Editing a Nanobody Against Calsequestrin-2

The target was human calsequestrin-2.

Target sequence: LNFPTYDGKDRVVSLSEKNFKQVLKKYDLLCLYYHEPVSSDKVTQKQFQLKEIVLELVAQVLEHKAIGFVMVDAKKEAKLAKKLGFDEEGSLYILKGDRTIEFDGEFAADVLVEFLLDLIEDPVEIISSKLEVQAFERIEDYIKLIGFFKSEDSEYYKAFEEAAEHFQPYIKFFATFDKGVAKKLSLKMNEVDFYEPFMDEPIAIPNKPYTEEELVEFVKEHQRPTLRRLRPEEMFETWEDDLNGIHIVAFAEKSDPDGYEFLEILKQVARDNTDNPDLSILWIDPDDFPLLVAYWEKTFKIDLFRPQIGVVNVTDADSVWMEIPDDDDLPTAEELEDWIEDVLSGKIN

Starting nanobody: QVQLQESGGGLVQAGGSLRLSCTTSGFKLSRYAFSWFRQAPGEEREFVGAISWSGGSTDYADSVKGRFTISRDNAKNTFYLQMNSLKTEDTAVYYCAKSKYRYFDYTPSEFDYWGQGTQVTVSS

The predicted pose of the binder on its target:
Amino acid sequence: LNFPTYDGKDRVVSLSEKNFKQVLKKYDLLCLYYHEPVSSDKVTQKQFQLKEIVLELVAQVLEHKAIGFVMVDAKKEAKLAKKLGFDEEGSLYILKGDRTIEFDGEFAADVLVEFLLDLIEDPVEIISSKLEVQAFERIEDYIKLIGFFKSEDSEYYKAFEEAAEHFQPYIKFFATFDKGVAKKLSLKMNEVDFYEPFMDEPIAIPNKPYTEEELVEFVKEHQRPTLRRLRPEEMFETWEDDLNGIHIVAFAEKSDPDGYEFLEILKQVARDNTDNPDLSILWIDPDDFPLLVAYWEKTFKIDLFRPQIGVVNVTDADSVWMEIPDDDDLPTAEELEDWIEDVLSGKIN
Amino acid sequence: QVQLQESGGGLVQAGGSLRLSCTTSGFKLSRYAFSWFRQAPGEEREFVGAISWSGGSTDYADSVKGRFTISRDNAKNTFYLQMNSLKTEDTAVYYCAKSKYRYFDYTPSEFDYWGQGTQVTVSS
């Protein structure tokens, strides 16, 4: 996204007990920053000012959308925060209709704009043509679901749509009402297929037709793929989802020929090892995280723009990285599997 | 169809304890704030306490602070009022109420659905 220069207009509203009811009623979608008290400390003040500028820029870019932008000071408005049910200072909350969604990603303008644009869309995308099937099939790096239903009025479609709202915008939900599309995708009436990232075949969710609760539970039980992309809009939630105190992390710059090839090898490893519940490789494209590159390069002591795979301890950020010489062939899938086995067995830590 | 149903009321001696339950249906419990109100004969409904949509924040009327505790169990679609150290002044019909909004407030007009009420009588 190309972002304009901030024009200086104040679009973010400070909430208080005096105005919050009017502001909350005005918007169907509201982006609310519940911020820590602004102290006299220069570091804290600068950090707040940077986040305020981010929110003002997002509000400027999205000014033609029906989205409200607000702040609540955790100390100054402690009683209001209590009424609103916010208990984690520094959190960003998205109020959409009667839902409250906690944003647990990078606090950056481009990340927030894309996240909010995704939230104003319908939770389920309808597929009705061959071109739309092809577009659906090209999506490989997201969890996605697709179902075939009689119509939008079907109680089974409505249950599917309600499940989609639960996971929006992180998990992609699709539906078709067209028999030709359903045949092309091998979908039976009221059947839902679940697609894990980078896998050749979907899983037909068992025991159709489904309630919303059954769909939500299935998706929750299958949320940790064998290979997953770290995304700025959910990075902190993903990082908290470690296995036994570690992450296996792979840097692969998709736009670079060597990074592209390394990612293809990682996909093969994932396909061959999808039955291992102890394995989830976290793929990071450094192009997604321009603000974090310098910090990560210094912390891990690696070049993020070259193929890298390592293990990171979530408590202290200690890491060990596989040696991949710059002018040599990339590791084979077998060499990666051997290295991964050493990590999982505890030989490498 | 939104429904709220109180239970657990009855007769109890002063100093005793009672737990009220509010079973809900027809909406997603985790999206809304809830409150308990009470009404003595000839009086208006009085705020007792509230719990936020997340369950992480509660507030209570001064008359019950330290004695009453609100909690919720989203898996059972139920929220509770634990009443300890009961006084004869606590005698009333107790109502659970769903907020119109994801936040709570203190006046009955901010609530769109109410239970039928359960009688609590505290004897000396």

All structures and binding outcomes here were predictions, with no experimental measurements behind them.

The first round put arginine in place of Lys98 and tyrosine in place of Phe111, numbering sequentially along the nanobody. Both sat in its third binding loop, CDR3, without steady target contact. The variant came out ahead of the starting design in the prediction and became the reference, the design to be edited and compared against next. Neither new residue engaged the target, and binder Tyr32 stopped packing against target Asp98, so the contacts did not explain the gain.

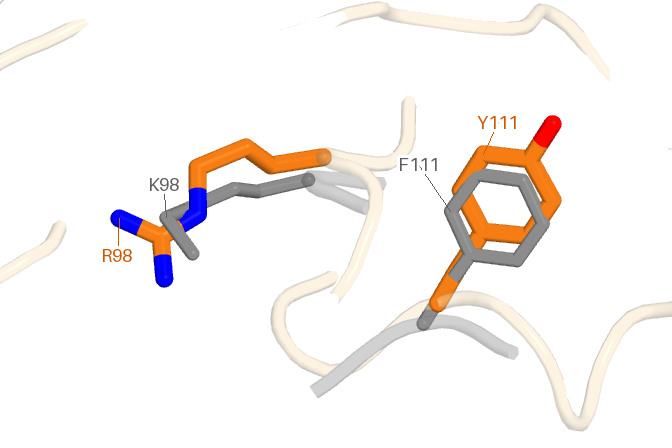
Arginine replaces Lys98 and tyrosine replaces Phe111, with old side chains gray, new ones orange and target residues, blue when present, too distant to draw. In every panel, a dashed line is a polar contact in that particular model; a bond that most other predictions lack is treated as absent in the text.

Round two placed aspartate at Ser52 in CDR2, and leucine at Arg102 and tryptophan at Glu110 in CDR3. The serine had grazed target Lys82 and Gly85, and the glutamate had paired with target Lys21. The arginine had lain against target Leu95 and Asp98, hydrogen-bonding to the backbone of Gly97 and Arg99. The prediction put this variant far behind. It bound in a different modelled orientation, with Asp52 on target Tyr295, Leu102 on target Phe236 and Trp110 unengaged. Losing both the arginine's hydrogen bonds and a salt bridge probably undermined the original fit.

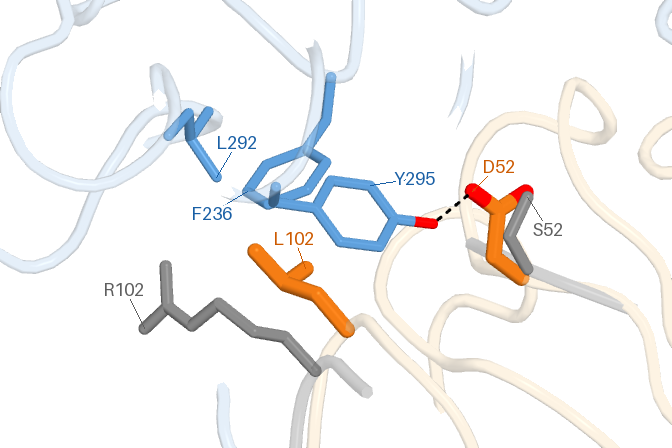
Leucine replaces Arg102 and aspartate replaces Ser52 near target Phe236, Leu292 and Tyr295, with the reference overlaid on the variant's pose.

Next came threonine in place of Gly56, arginine in place of Thr58 and lysine in place of Tyr103. The two CDR2 residues had only brushed target Asp87 and Lys82, whereas the CDR3 tyrosine had nestled among the target's helical Phe20, Lys21, Leu24, Lys83 and Leu84. This design fell far behind, and no reliable binding arrangement emerged. A greasy patch edged with lysines would plausibly suit an aromatic ring and repel added positive charge.

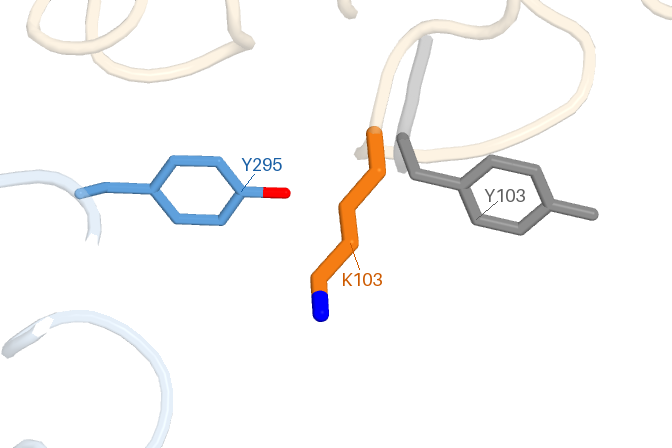
Lysine replaces Tyr103 near target Tyr295, with the reference overlaid on the variant's pose.

Round four tried aspartate in place of Ser30 in CDR1 and alanine in place of Arg98, neither of which had steadily touched the target. It came out slightly behind in the prediction. The replacements made no lasting contacts either, leaving the small loss unexplained.

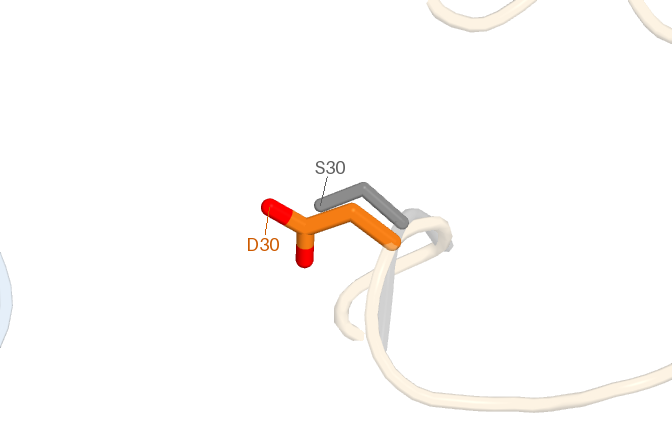
Aspartate replaces Ser30, with no target residue near enough to draw.

Round five again put aspartate at Ser30, now with lysine at Arg98, asparagine at Ser99 and arginine at Lys100. None of the old residues had a steady target partner. This combination came out ahead and became the reference. Although the new residues also lacked partners, binder Tyr32 regained its packing on target Asp98, while binder Ser57 lost its packing on target Lys82. Any benefit was presumably indirect, perhaps through loop shape.

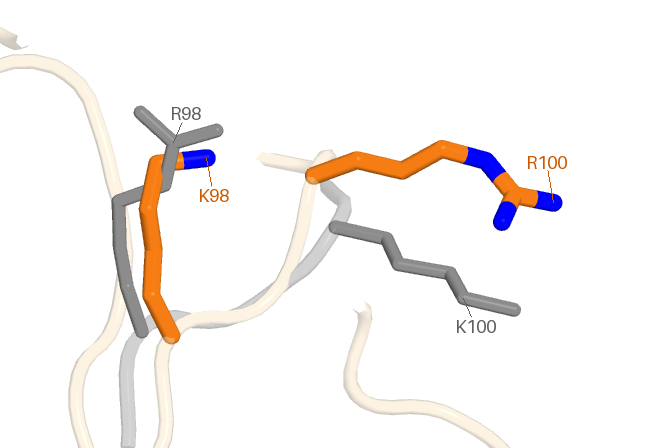
Arginine replaces Lys100 and lysine replaces Arg98, with no target residue close enough to show.

In round six, arginine took the place of Trp53, tryptophan of Tyr101 and phenylalanine of Tyr103. Trp53 in CDR2 had hydrogen-bonded to the backbone of target Leu84 and rested on target Thr100. Tyr101 had touched target Lys25, and Tyr103 the patch around target Phe20. The result was far behind the reference, with no dependable placement on the target. Arginine may have been a poor substitute for tryptophan's broad ring on a lysine-rich surface, though either CDR3 edit could also have contributed.

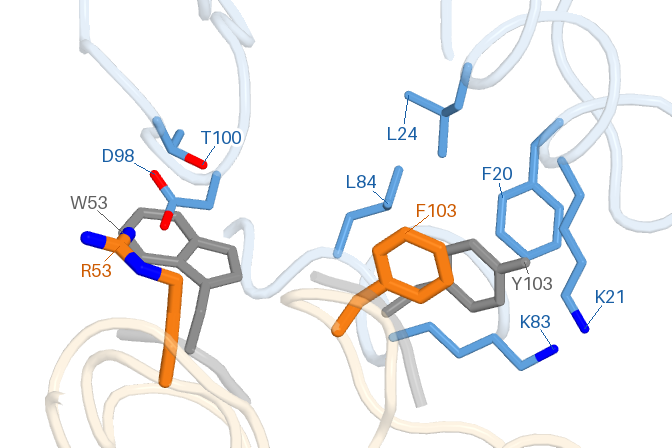
Phenylalanine replaces Tyr103 and arginine replaces Trp53 among target Phe20, Lys21, Leu24, Lys83, Leu84, Asp98 and Thr100.

The seventh round put leucine in place of Thr58, tyrosine in place of Arg102 and glutamate in place of Phe104. Thr58 had grazed target Lys82, and Arg102 had hydrogen-bonded to target Gly97, Arg99 and Thr100. Phe104 had lain along target Lys82 and Lys83, sharing a backbone hydrogen bond with the latter. In the prediction the variant trailed far behind, and its position was uncertain. Tyrosine probably could not reproduce the arginine's bonding, and glutamate, despite complementing the lysines' charge, offered no ring to cover their hydrocarbon stems.

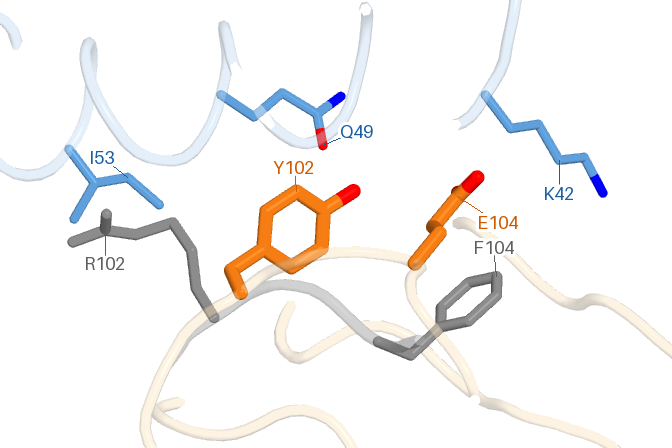
Tyrosine replaces Arg102 and glutamate replaces Phe104 near target Lys42, Gln49 and Ile53, with the reference overlaid on the variant's pose.

Round eight brought aspartate in place of Gly56, threonine in place of Ser57 and serine in place of Asn99. The glycine had skimmed target Asp87, Ser57 had hydrogen-bonded to the backbone of target Lys82, and the asparagine had no steady partner. The design edged slightly ahead and became the reference. Thr57 kept the hydrogen bond and added packing on target Lys82 and Gly85, plausibly through its extra methyl group. Asp56 packed against target Asp87, although their like charges may have limited the gain.

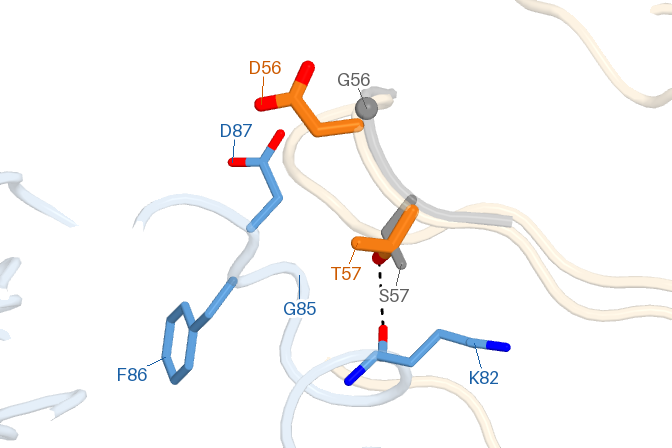
Threonine replaces Ser57 and aspartate replaces Gly56 beside target Lys82, Gly85, Phe86 and Asp87.

Serine in place of Asp56, the neighbour of target Asp87, was then combined with valine in place of Lys98, which had no steady contact. The pair came out behind in the prediction. Ser56 hydrogen-bonded to target Asp87, and binder Trp53 and Tyr101 gained packing, but binder Arg102 lost its hydrogen bonds to target Arg99 and Thr100. Val98, itself unengaged, may have shifted CDR3 enough to outweigh the local improvement.

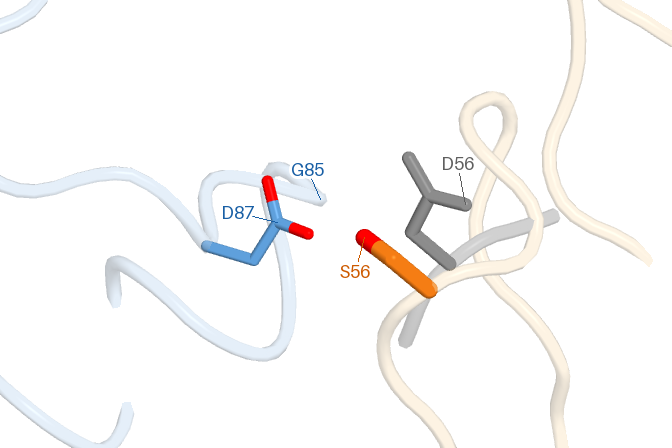
Serine replaces Asp56 beside target Gly85 and Asp87.

Round ten put asparagine in place of Tyr32 and glutamine in place of Phe104. The CDR1 tyrosine had packed against and hydrogen-bonded to target Asp98, while the phenylalanine had covered target Lys82 and Lys83. This variant landed far behind and could not be placed with confidence. Smaller polar side chains likely failed to replace the rings' packing, although neither edit was tested alone.

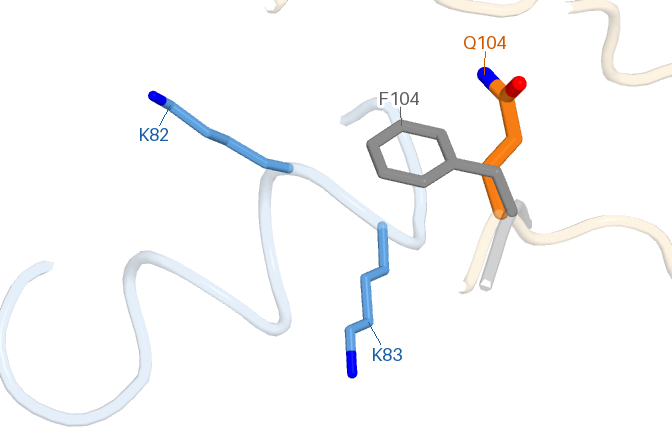
Glutamine replaces Phe104 beside target Lys82 and Lys83.

The eleventh round placed threonine at Ser52, methionine at Ser54 and aspartate at Tyr106. Ser52 had lightly touched target Lys82, Lys83 and Gly85, Ser54 had hydrogen-bonded to that glycine's backbone, and Tyr106 in CDR3 had leaned on target Lys79 and Lys83. The prediction left the design far behind, without a trustworthy complex. Larger side chains may have crowded the close approach of CDR2, and another ring lying on lysines was gone.

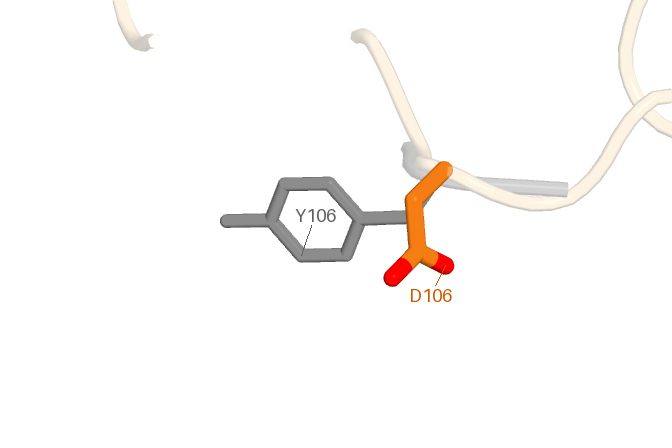
Aspartate replaces Tyr106, with the reference overlaid on the variant's pose and no target residue near enough to draw.

Round twelve combined isoleucine in place of Phe34, glycine in place of Ser35 and serine in place of Asp56. The two CDR1 residues had no steady contacts, and the aspartate still faced target Asp87. Coming out slightly ahead, this design became the reference. Ser56 again traded charge repulsion for a hydrogen bond, and binder Trp53 gained packing on target Gly85 and Tyr93. This time binder Arg102 kept its bonds, suggesting that valine had caused the setback in round nine, though the CDR1 edits may also have helped here.

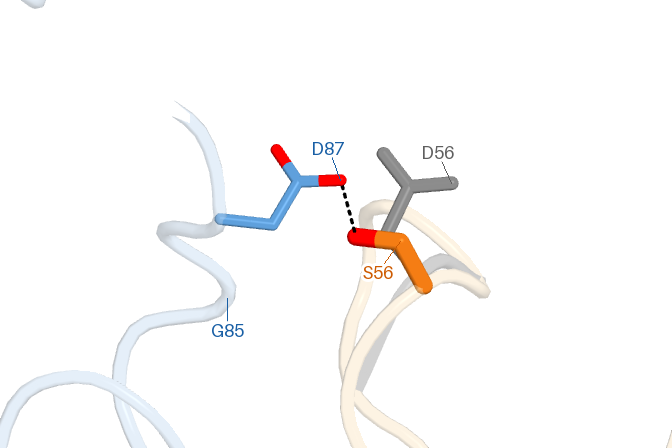
Serine takes the place of Asp56 next to target Gly85 and Asp87.

Histidine in place of Ser52 and glutamine in place of Trp53 followed. The serine had sat lightly by target Lys82, Lys83 and Gly85, while the tryptophan had bonded to the backbone of target Leu84 and covered Gly85, Tyr93 and Thr100. The variant came out far behind in the prediction. His52 took over the bond to target Leu84, but Gln53 scarcely reached the target, and binder Arg31 lost its packing on target Asp98 and Arg99. New salt bridges from CDR1 apparently could not make up for the lost packing.

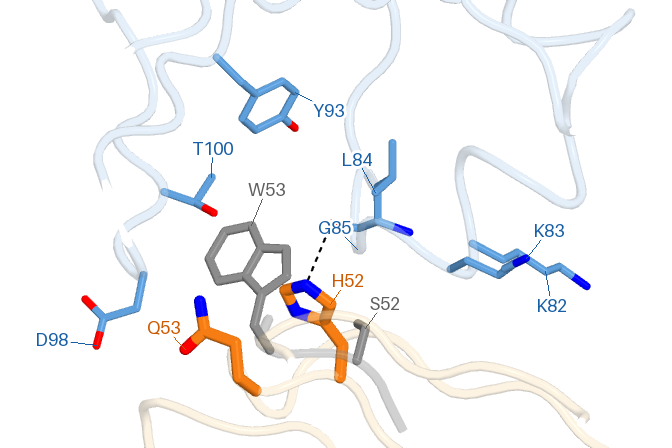
Glutamine replaces Trp53 and histidine replaces Ser52 among target Lys82, Lys83, Leu84, Gly85, Tyr93, Asp98 and Thr100.

Round fourteen made a single edit, glutamine in place of Asp105, the CDR3 residue that had formed salt bridges with target Lys21 and Lys83. The design dropped far behind, and no convincing binding position remained. Because the edit stood alone, the loss belonged to this position, most likely because a neutral amide could not hold the lysines as a carboxylate had.

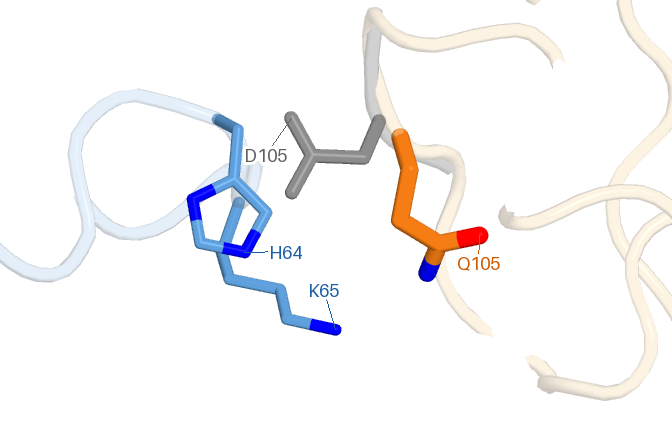
Glutamine replaces Asp105 near target His64 and Lys65, with the reference overlaid on the variant's pose.

The best design overall was that of round twelve, which came out far ahead of the start with a confidently predicted interface. It carried forward Asp30, Ile34, Gly35, Ser56, Thr57, Arg100 and Tyr111.

Final nanobody: QVQLQESGGGLVQAGGSLRLSCTTSGFKLDRYAIGWFRQAPGEEREFVGAISWSGSTTDYADSVKGRFTISRDNAKNTFYLQMNSLKTEDTAVYYCAKSRYRYFDYTPSEYDYWGQGTQVTVSS

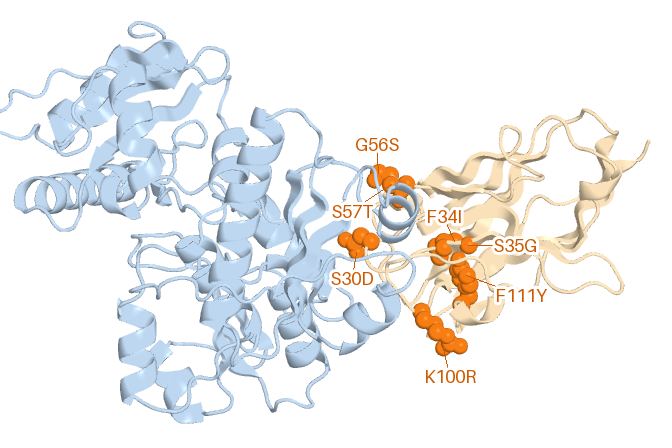
The final complex shows the target in pale blue, the binder in pale orange and side chains that differ from the start as orange spheres.

The predictions favored a binder that met the target's lysine-rich helices with negative charge and aromatic rings. The clearest case was binder Asp105, accompanied by Glu110 and the rings of Tyr103, Phe104 and Tyr106. On the evidence of combined edits, they also favored keeping the binder's bulky Trp53 and hydrogen-bonding Arg102 and Tyr32 against the adjoining strands and loops. Small polar residues suited binder positions 52, 54, 56 and 57, and lysine or arginine seemed preferable at 98. The changes to avoid were neutralizing Asp105, exchanging interface rings for charged or smaller polar groups, replacing Arg102 and enlarging Ser52 or Ser54.